Target, a DUF1542 domain-containing protein from Limosilactobacillus reuteri: MRDAKKEEINNANNLSQDEKDELTKQVDQIADNAINAINGAKDDQTAKNAENKGIQDILDVKVPSLDEVKTNAKQAIADALESKTNEINTASNLDSATKQELINRANAEADTAIEKIDQATSNDQALAASQAGVDKILGIEVPLMQLMMPLNKRKQKLITPHS

Starting design, an 89-residue minibinder: MSVKEFFEKAGNPIKIIFINGKQIVIEPEEAEEALEKIFKSIKLSEKKIEKILKELANRGLVVFKKNGFRFTLLQRKNVIYLFIKEVKQ

The predicted pose of the binder on its target:
């Protein structure tokens, strides 16, 4: 069981060498603990219980696929976007144009992060894109009071033909 | 790994940004207690807590479901983002 898990770890092209080393250490530690428990067992049932626990603990060492990591990374982006969108929509002192502008910024940051996650070729790249995207989305400032209504009139003037 | 062990191994103060409709900043001095209270309030077993925290420490990101809610923990340096969302079905 130890060798099969180590082979799974070493064959995971999405893992860095540091990730592979850490997972391998976990597997070796679990196996050593199981061997010690088996060697210390007073009877066959206790030895069998220790063996079965060791096997299950090794199986429980998770080696995530890149697709699984990307799915979770995108979930974090979706969660941040939903939180920011709700904050924008409940800002009672902002007009609809300002709310839509902030929502458009949040959506653009989310789209950028998802594109980077899709392009990621390693777990670390997908994680970094997710972390940066969440920071950027949650960092969008939502004013407590809108004091910019006169500037909105300037935008309408620019739309009219040849002021 | 327990909540206490997680914060001890971090080596630096960790802030939690808790997001459940609102964004609430939990300063590092309160972060360990706050996370333990959250896990206790949703009745996670000690074994489940250990798996969640180990995955967070190893990968910086874990997603799990409990009691009709999805929990997303994302760690960036000394900040943990904790999202809670009700899931339908």
């Amino acid at each position: 069981m130890r060798d099969a898990k180590k082979e799974e770890i070493n064959n995971a092209n999405n893992l860095s060498q540091d990730e592979k080393d850490e997972l391998t250490k976990q597997v070796d530690q679990i196996a050593d603990n199981a061997i010690n428990a088996i060697n210390g067992a007073k009877d066959d049932q206790t030895a069998k219980n220790a063996e079965n626990k060791g096997i299950q603990d090794i199986l429980d060492v998770k080696v995530p696929s890149l697709d699984e990591v990307k799915t979770n990374a995108k979930q974090a982006i979706a969660d941040a976007l939903e939180s920011k969108t709700n904050e924008i929509n409940t800002a009672s002192n902002l007009d609809s144009a300002t709310k839509q502008e902030l929502i458009n910024r949040a959506n653009a940051e989310a789209d950028t992060a998802i594109e980077k996650i899709d392009q990621a070729t390693s777990n670390d790249q997908a994680l970094a894109a997710s972390q940066a995207g969440v920071d950027k989305i949650l960092g969008i400032e939502v004013p407590l009071m809108q004091l910019m209504m006169p500037l909105n009139k300037r935008k309408q003037k620019l739309i009219t033909p040849h002021s | 790994m327990s909540v206490k062990e997680f914060f001890e191994k971090a080596g630096n103060p960790i802030k939690i940004i808790f997001i459940n409709g609102k964004q609430i900043v939990i300063e590092p001095e309160e972060a360990e207690e706050a996370l333990e209270k959250i896990f206790k309030s949703i009745k996670l077993s000690e074994k489940k807590i250990e798996k969640i925290l180990k995955e967070l420490a190893n990968r910086g990101l874990v997603v799990f479901k409990k009691n009709g809610f999805r929990f997303t923990l994302l760690q960036r340096k000394n900040v943990i983002y904790l999202f809670i969302k009700e899931v339908k079905q």

The site was mostly helical. The binder's sheet lay across target Asn72, Ala73, Ala76, Asp79, Ala80, Gln131, Val134, Asp135 and Leu138, while its third helix reached target Gln26 and a loop carrying Lys62 and Pro64. Nothing here was made or assayed; all structures and binding effects were computed. Each mutant was built on and compared with the reference, the best design up to that point.

## Mutant 1

Lys54Ile was evaluated, and the predicted verdict was a loss. Lys54, in the binder's third helix, had rested against target Gln26, whereas the shorter, nonpolar isoleucine found no lasting partner. Binder Arg59 also lost its hydrogen bond to the target Lys62 backbone, and binder Phe83 left target Leu138. Lysine's reach and polar tip probably suited this surface.

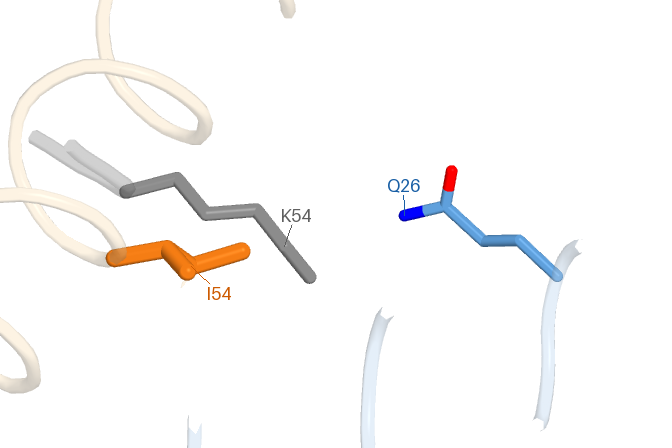
Lys54Ile beside target Gln26, with the old side chain gray, the new one orange and target residues blue. The close-ups each come from a single predicted structure, whose polar contacts are dashed; the discussion ignores those that don't recur across predictions.

## Mutant 2

Compared with the reference, the binder carrying Arg76Tyr gained predicted affinity. On the fourth strand, tyrosine kept arginine's packing against target Gln131 and Asp135 but gave up the salt bridge to Asp135. A rigid ring may have covered this patch at less cost in flexibility. The mutant became the reference.

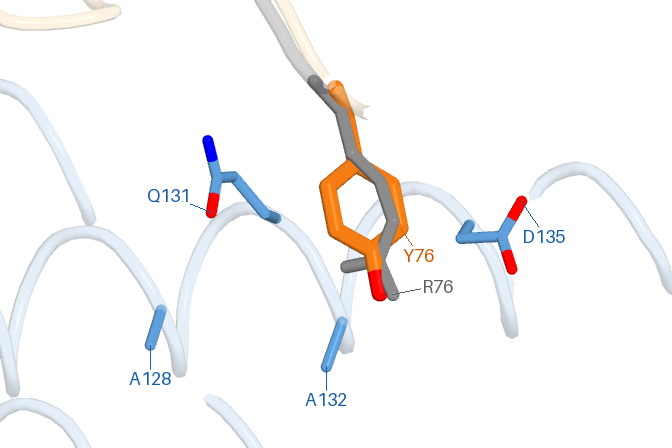
Arg76Tyr with target Gln131 and Asp135.

## Mutant 3

Against the reference, Phe83Leu was predicted to make a far poorer binder. Phe83, on the fifth strand, had lain against target Asp79, Ala80 and Leu138; with leucine, no reliable pose emerged. Hydrophobicity alone was apparently not enough.

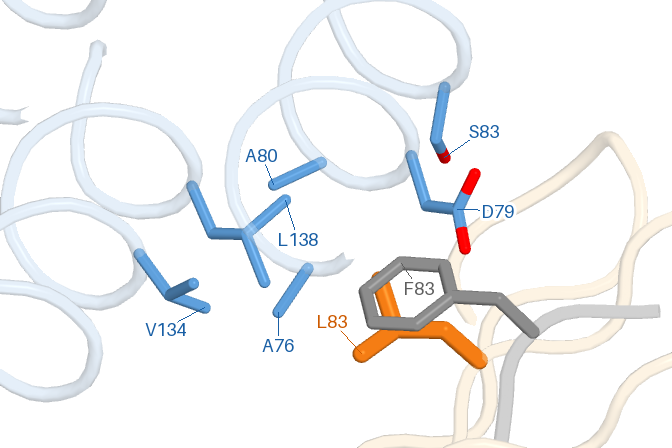
Phe83Leu with target Asp79, Ala80 and Leu138.

## Mutant 4

Once Phe83Gln was made, the modelled grip was much looser. Of the ring's partners, glutamine kept only target Asp79. The binder shifted, parting its Leu61 from target Ala73 and its Thr72 from target Ala76. A polar amide seemed a poor substitute over the nonpolar part of this patch.

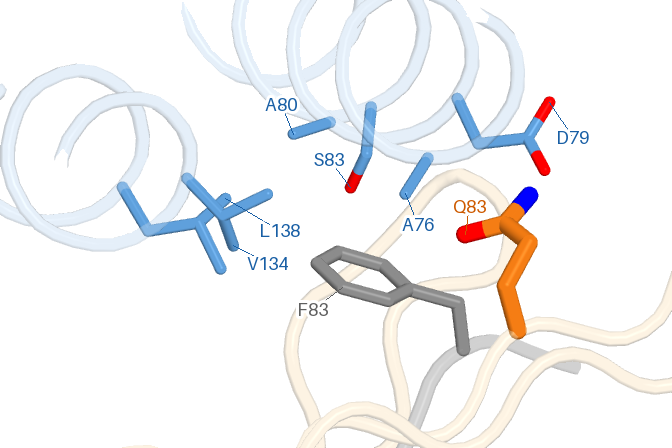
Phe83Gln with target Asp79, Ala80 and Leu138.

## Mutant 5

Asn58Ala with Leu74Ala was a large predicted regression. In the third helix, position 58 lost its contact with target Glu22. On the fourth strand, Leu74 had sat against target Gln131 and Val134, but alanine only grazed Val134. The binder moved, and its Leu61 traded target Asn72 and Ala73 for Ala76. Either truncation could have been responsible.

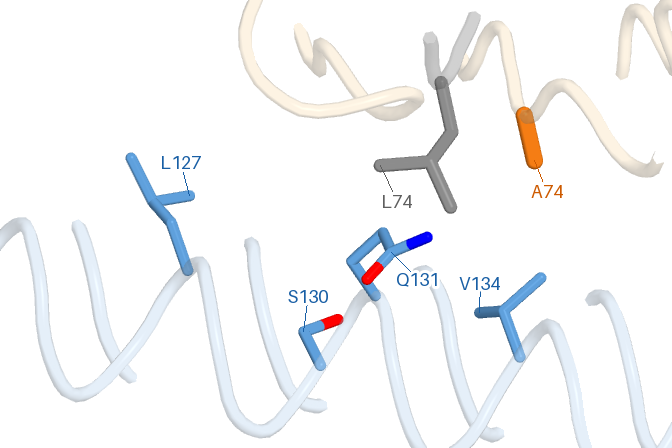
Leu74Ala with target Gln131 and Val134.

## Mutant 6

Carrying Val63Ile, the binder was expected to attach about as firmly as before. This third-strand position kept target Asn72 and added Gln75. The extra methylene evidently fitted but bought little against polar neighbours, so valine stayed.

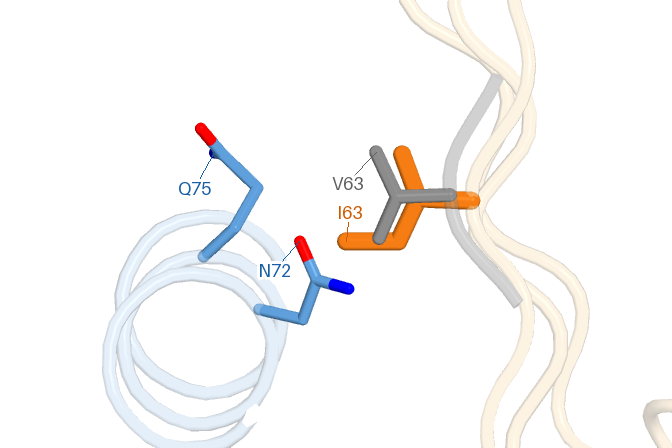
Val63Ile with target Asn72 and Gln75.

## Mutant 7

Leu74Phe and Tyr76Arg were evaluated together, and the predicted verdict was a large loss. Phe74 added target Asp135 to leucine's contacts, and Arg76 recovered its salt bridge to Asp135 but lost tyrosine's packing. The pose moved, pulling binder Asn58, Arg59 and Leu61 off target Glu22, Pro64 and Ala73, respectively. The ring may have been too bulky, though the pair also undid an earlier gain.

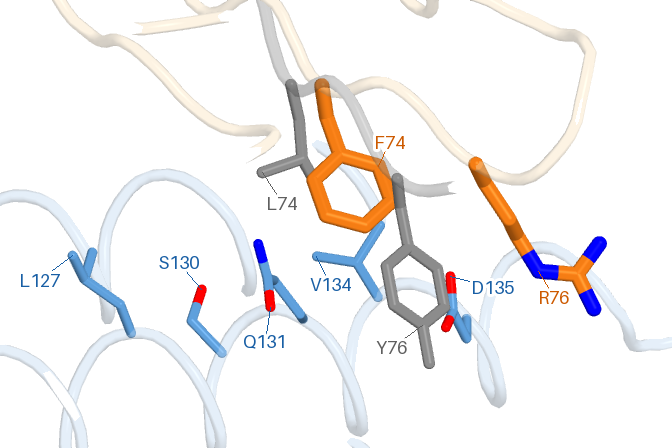
Leu74Phe and Tyr76Arg with target Gln131, Val134 and Asp135.

## Mutant 8

Relative to the reference, the binder carrying Asn20Gly lost predicted affinity. This loop residue had only brushed target Asn86, and glycine made no persistent contact. So small a change in contacts did not explain the result.

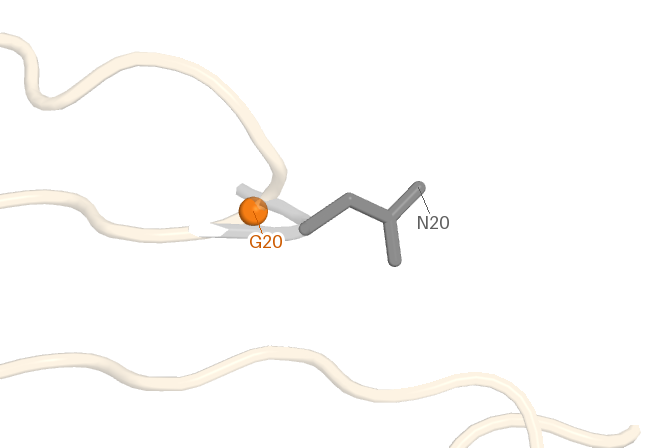
Asn20Gly, with the old binder overlaid on the new pose and no target residue near enough to draw.

## Mutant 9

Gly60Ala was predicted to leave binding essentially unchanged. In the loop after the third helix, the new methyl turned a glancing contact with target Leu127 into proper packing, perhaps too little surface to matter. Glycine was kept.

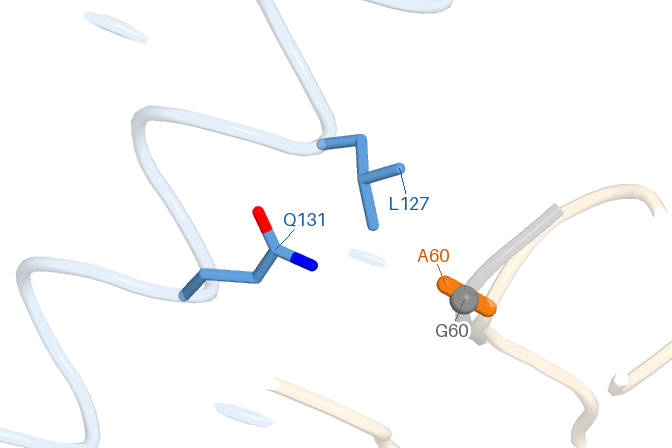
Gly60Ala with target Leu127 and Gln131.

## Mutant 10

With Leu61Lys in place, the predicted hold on the target was far weaker. Leu61, on the third strand, had nestled against target Asn72, Ala73 and Leu127, and the lysine mutant had no dependable pose. Burying a charge in this largely nonpolar spot was probably costly.

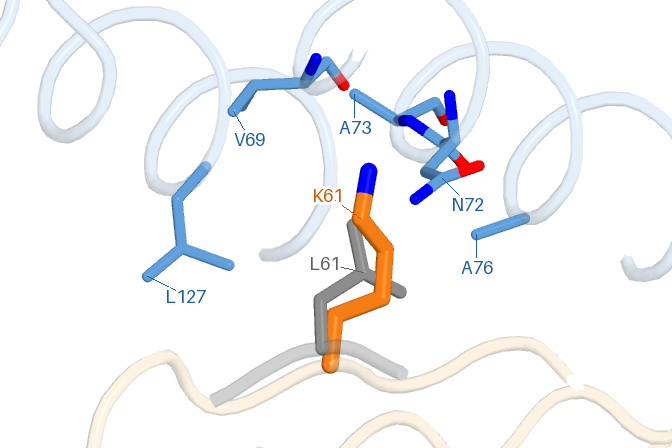
Leu61Lys overlaid on the earlier design's pose, with target Asn72, Ala73 and Leu127.

## Mutant 11

Phe83Val was a steep computed step back from the reference. As with leucine, the ring's contacts with target Asp79, Ala80 and Leu138 gave way to an uncertain pose. Valine was presumably too small to span them.

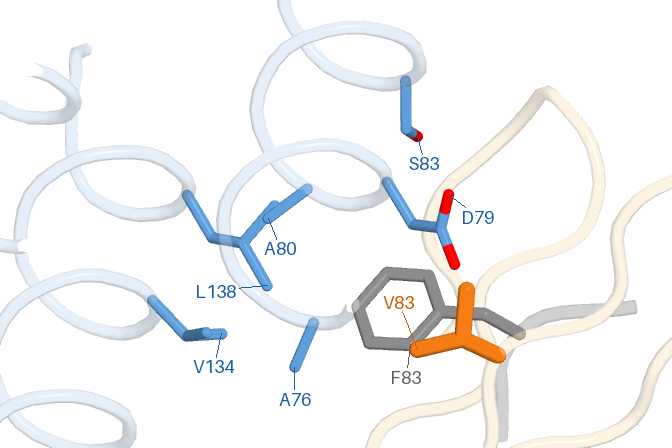
Phe83Val with target Asp79, Ala80 and Leu138.

## Mutant 12

Carrying Gly21Gln and Phe83Tyr, the binder was predicted to attach much less firmly. Loop residue Gly21 had grazed target Asn86, and glutamine did no more than graze Ser83, Asn86 and Glu87. Tyr83 kept target Asp79 and hydrogen-bonded to Glu82, but left Ala80 and Leu138 as the pose shifted. The hydroxyl may have drawn the ring out of place, although the loop mutation could also have contributed.

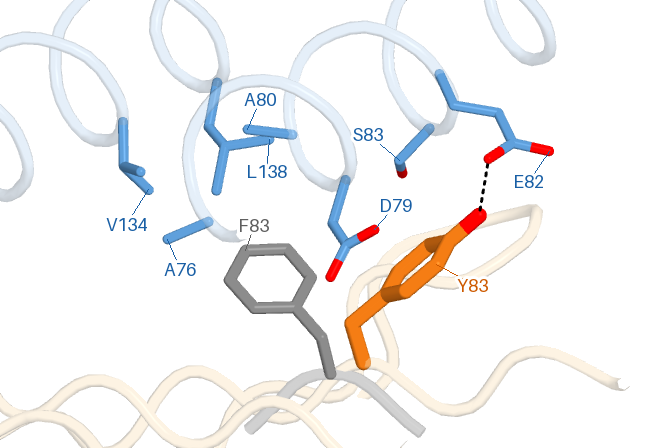
Phe83Tyr with target Asp79, Ala80, Glu82 and Leu138.

## Mutant 13

Gly21Ser and Leu74Asn were evaluated as a pair, and the computed verdict was a heavy loss. No trustworthy pose remained to compare with Gly21's light touch on target Asn86 or Leu74's packing on target Gln131 and Val134. Asparagine would cover the valine poorly, but its effect was not isolated.

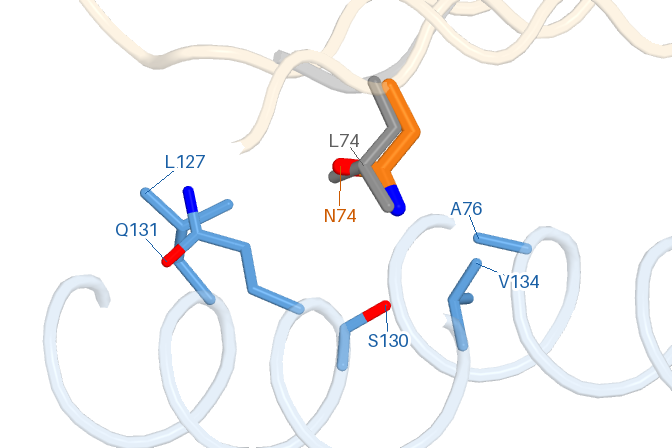
Leu74Asn overlaid on the earlier design's pose, with target Gln131 and Val134.

## Mutant 14

In comparison to the reference, the binder with Lys54Asn and Tyr76Arg showed a large drop in predicted affinity. In this reference, Lys54 formed a salt bridge with target Glu22, which the short, neutral asparagine did not replace. Arg76 packed on target Gln131 and Asp135 and paired with the latter's charge, yet the pose shifted. Both changes plausibly hurt, given mutants 1 and 2.

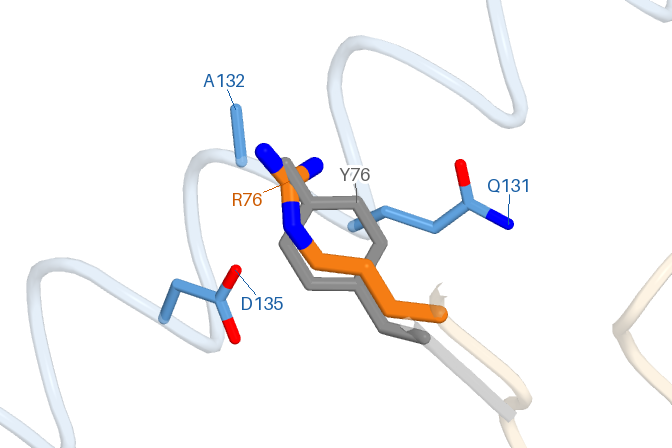
Tyr76Arg with target Gln131 and Asp135.

## Mutant 15

Gly21Ala with Leu74Arg was predicted to leave a much poorer binder. The model gave no convincing placement, so new contacts could not be read. Arginine put a charge where leucine had covered target Val134, a likely penalty, though the loop had again lost a glycine too.

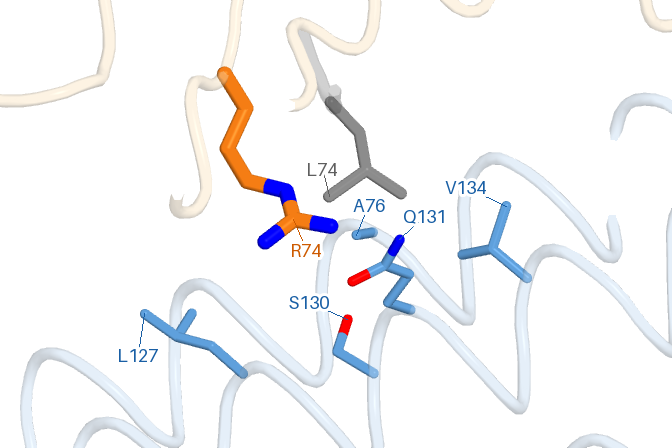
Leu74Arg with target Leu127, Gln131 and Val134.

## Mutant 16

Once Arg59Phe was made, the modelled grip tightened. At the end of the third helix, phenylalanine kept arginine's contact with target Pro64 and added Leu23, two nonpolar partners that probably suited a ring better. Binder Glu55 gained a salt bridge to target Lys62, while also nearing the like-charged Glu68, and binder Asn58 left target Glu22. This became the reference.

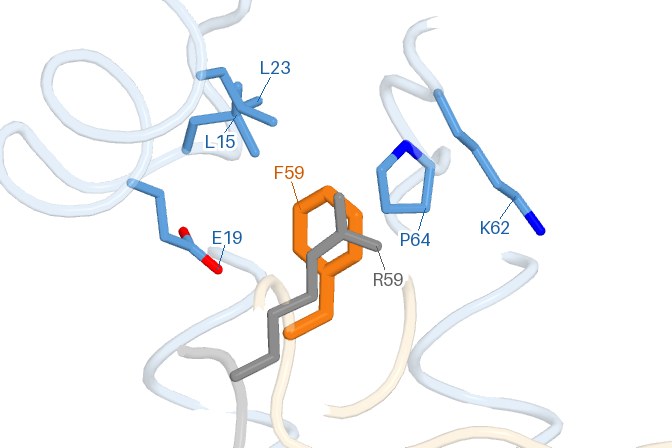
Arg59Phe with target Leu23, Lys62 and Pro64.

## Mutant 17

Lys15Leu with Lys47Arg was a predicted improvement on the reference. Position 15, on the first strand, had no regular target contact before or after. Lys47, in the third helix, had none either, but arginine packed on target Gln56, hydrogen-bonded to its backbone and formed salt bridges with Asp57 and Asp60. Binder Phe18 also gained target Leu138. A guanidinium can engage several oxygens at once, making Arg47 the likelier contributor, though neither mutation was tried alone. Both were kept.

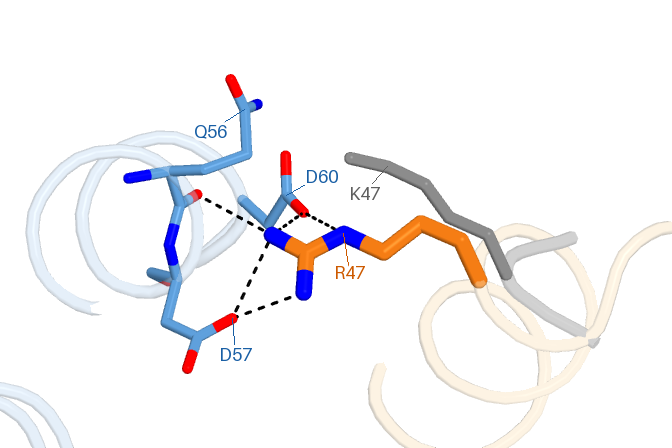
Lys47Arg with target Gln56, Asp57 and Asp60.

## The resulting design

The best design carried Lys15Leu, Lys47Arg, Arg59Phe and Arg76Tyr. It was predicted to bind far better than the start, with a confidently modelled interface.

Final sequence: MSVKEFFEKAGNPILIIFINGKQIVIEPEEAEEALEKIFKSIKLSERKIEKILKELANFGLVVFKKNGFRFTLLQYKNVIYLFIKEVKQ

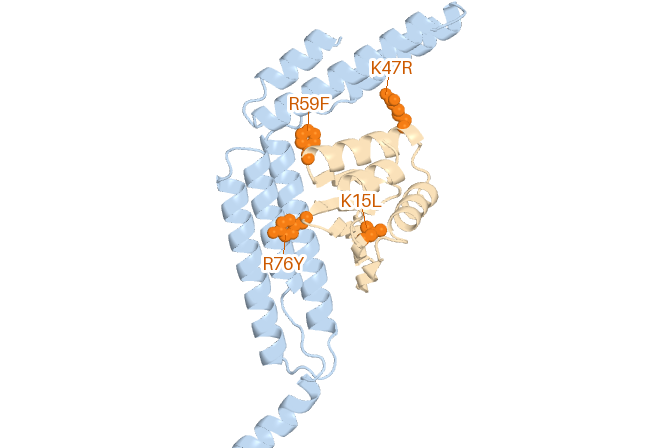
The final complex, with the target pale blue, the binder pale orange and side chains that differ from the start as orange spheres.

## What this target wanted

The predictions favored a nonpolar centre on the binder's sheet: Phe83 over target Asp79 and Ala80, Leu61 against target Asn72, Ala73 and Leu127, and Leu74 against target Gln131 and Val134. The evidence for Leu74 was less direct, since it was only changed in pairs. Aromatic rings were preferred to arginine at two flanking positions, with Tyr76 on target Gln131 and Asp135, and Phe59 on target Leu23 and Pro64.

Along the third helix, the models favored long, basic side chains: Lys54 near target Glu22 and Gln26, and probably Arg47 facing target Asp57 and Asp60. Binder Arg70 and Lys85 also formed salt bridges, with target Asp79 and Glu82, but were never varied.

The predictions argued against smaller or more polar residues at binder position 83, a positive charge at 61, shortening Lys54, glycine at 20 and, tentatively, replacing Leu74. Slightly larger side chains at 60 and 63 were tolerated without benefit, and a salt bridge at 76 appeared to be worth less than a well-placed ring.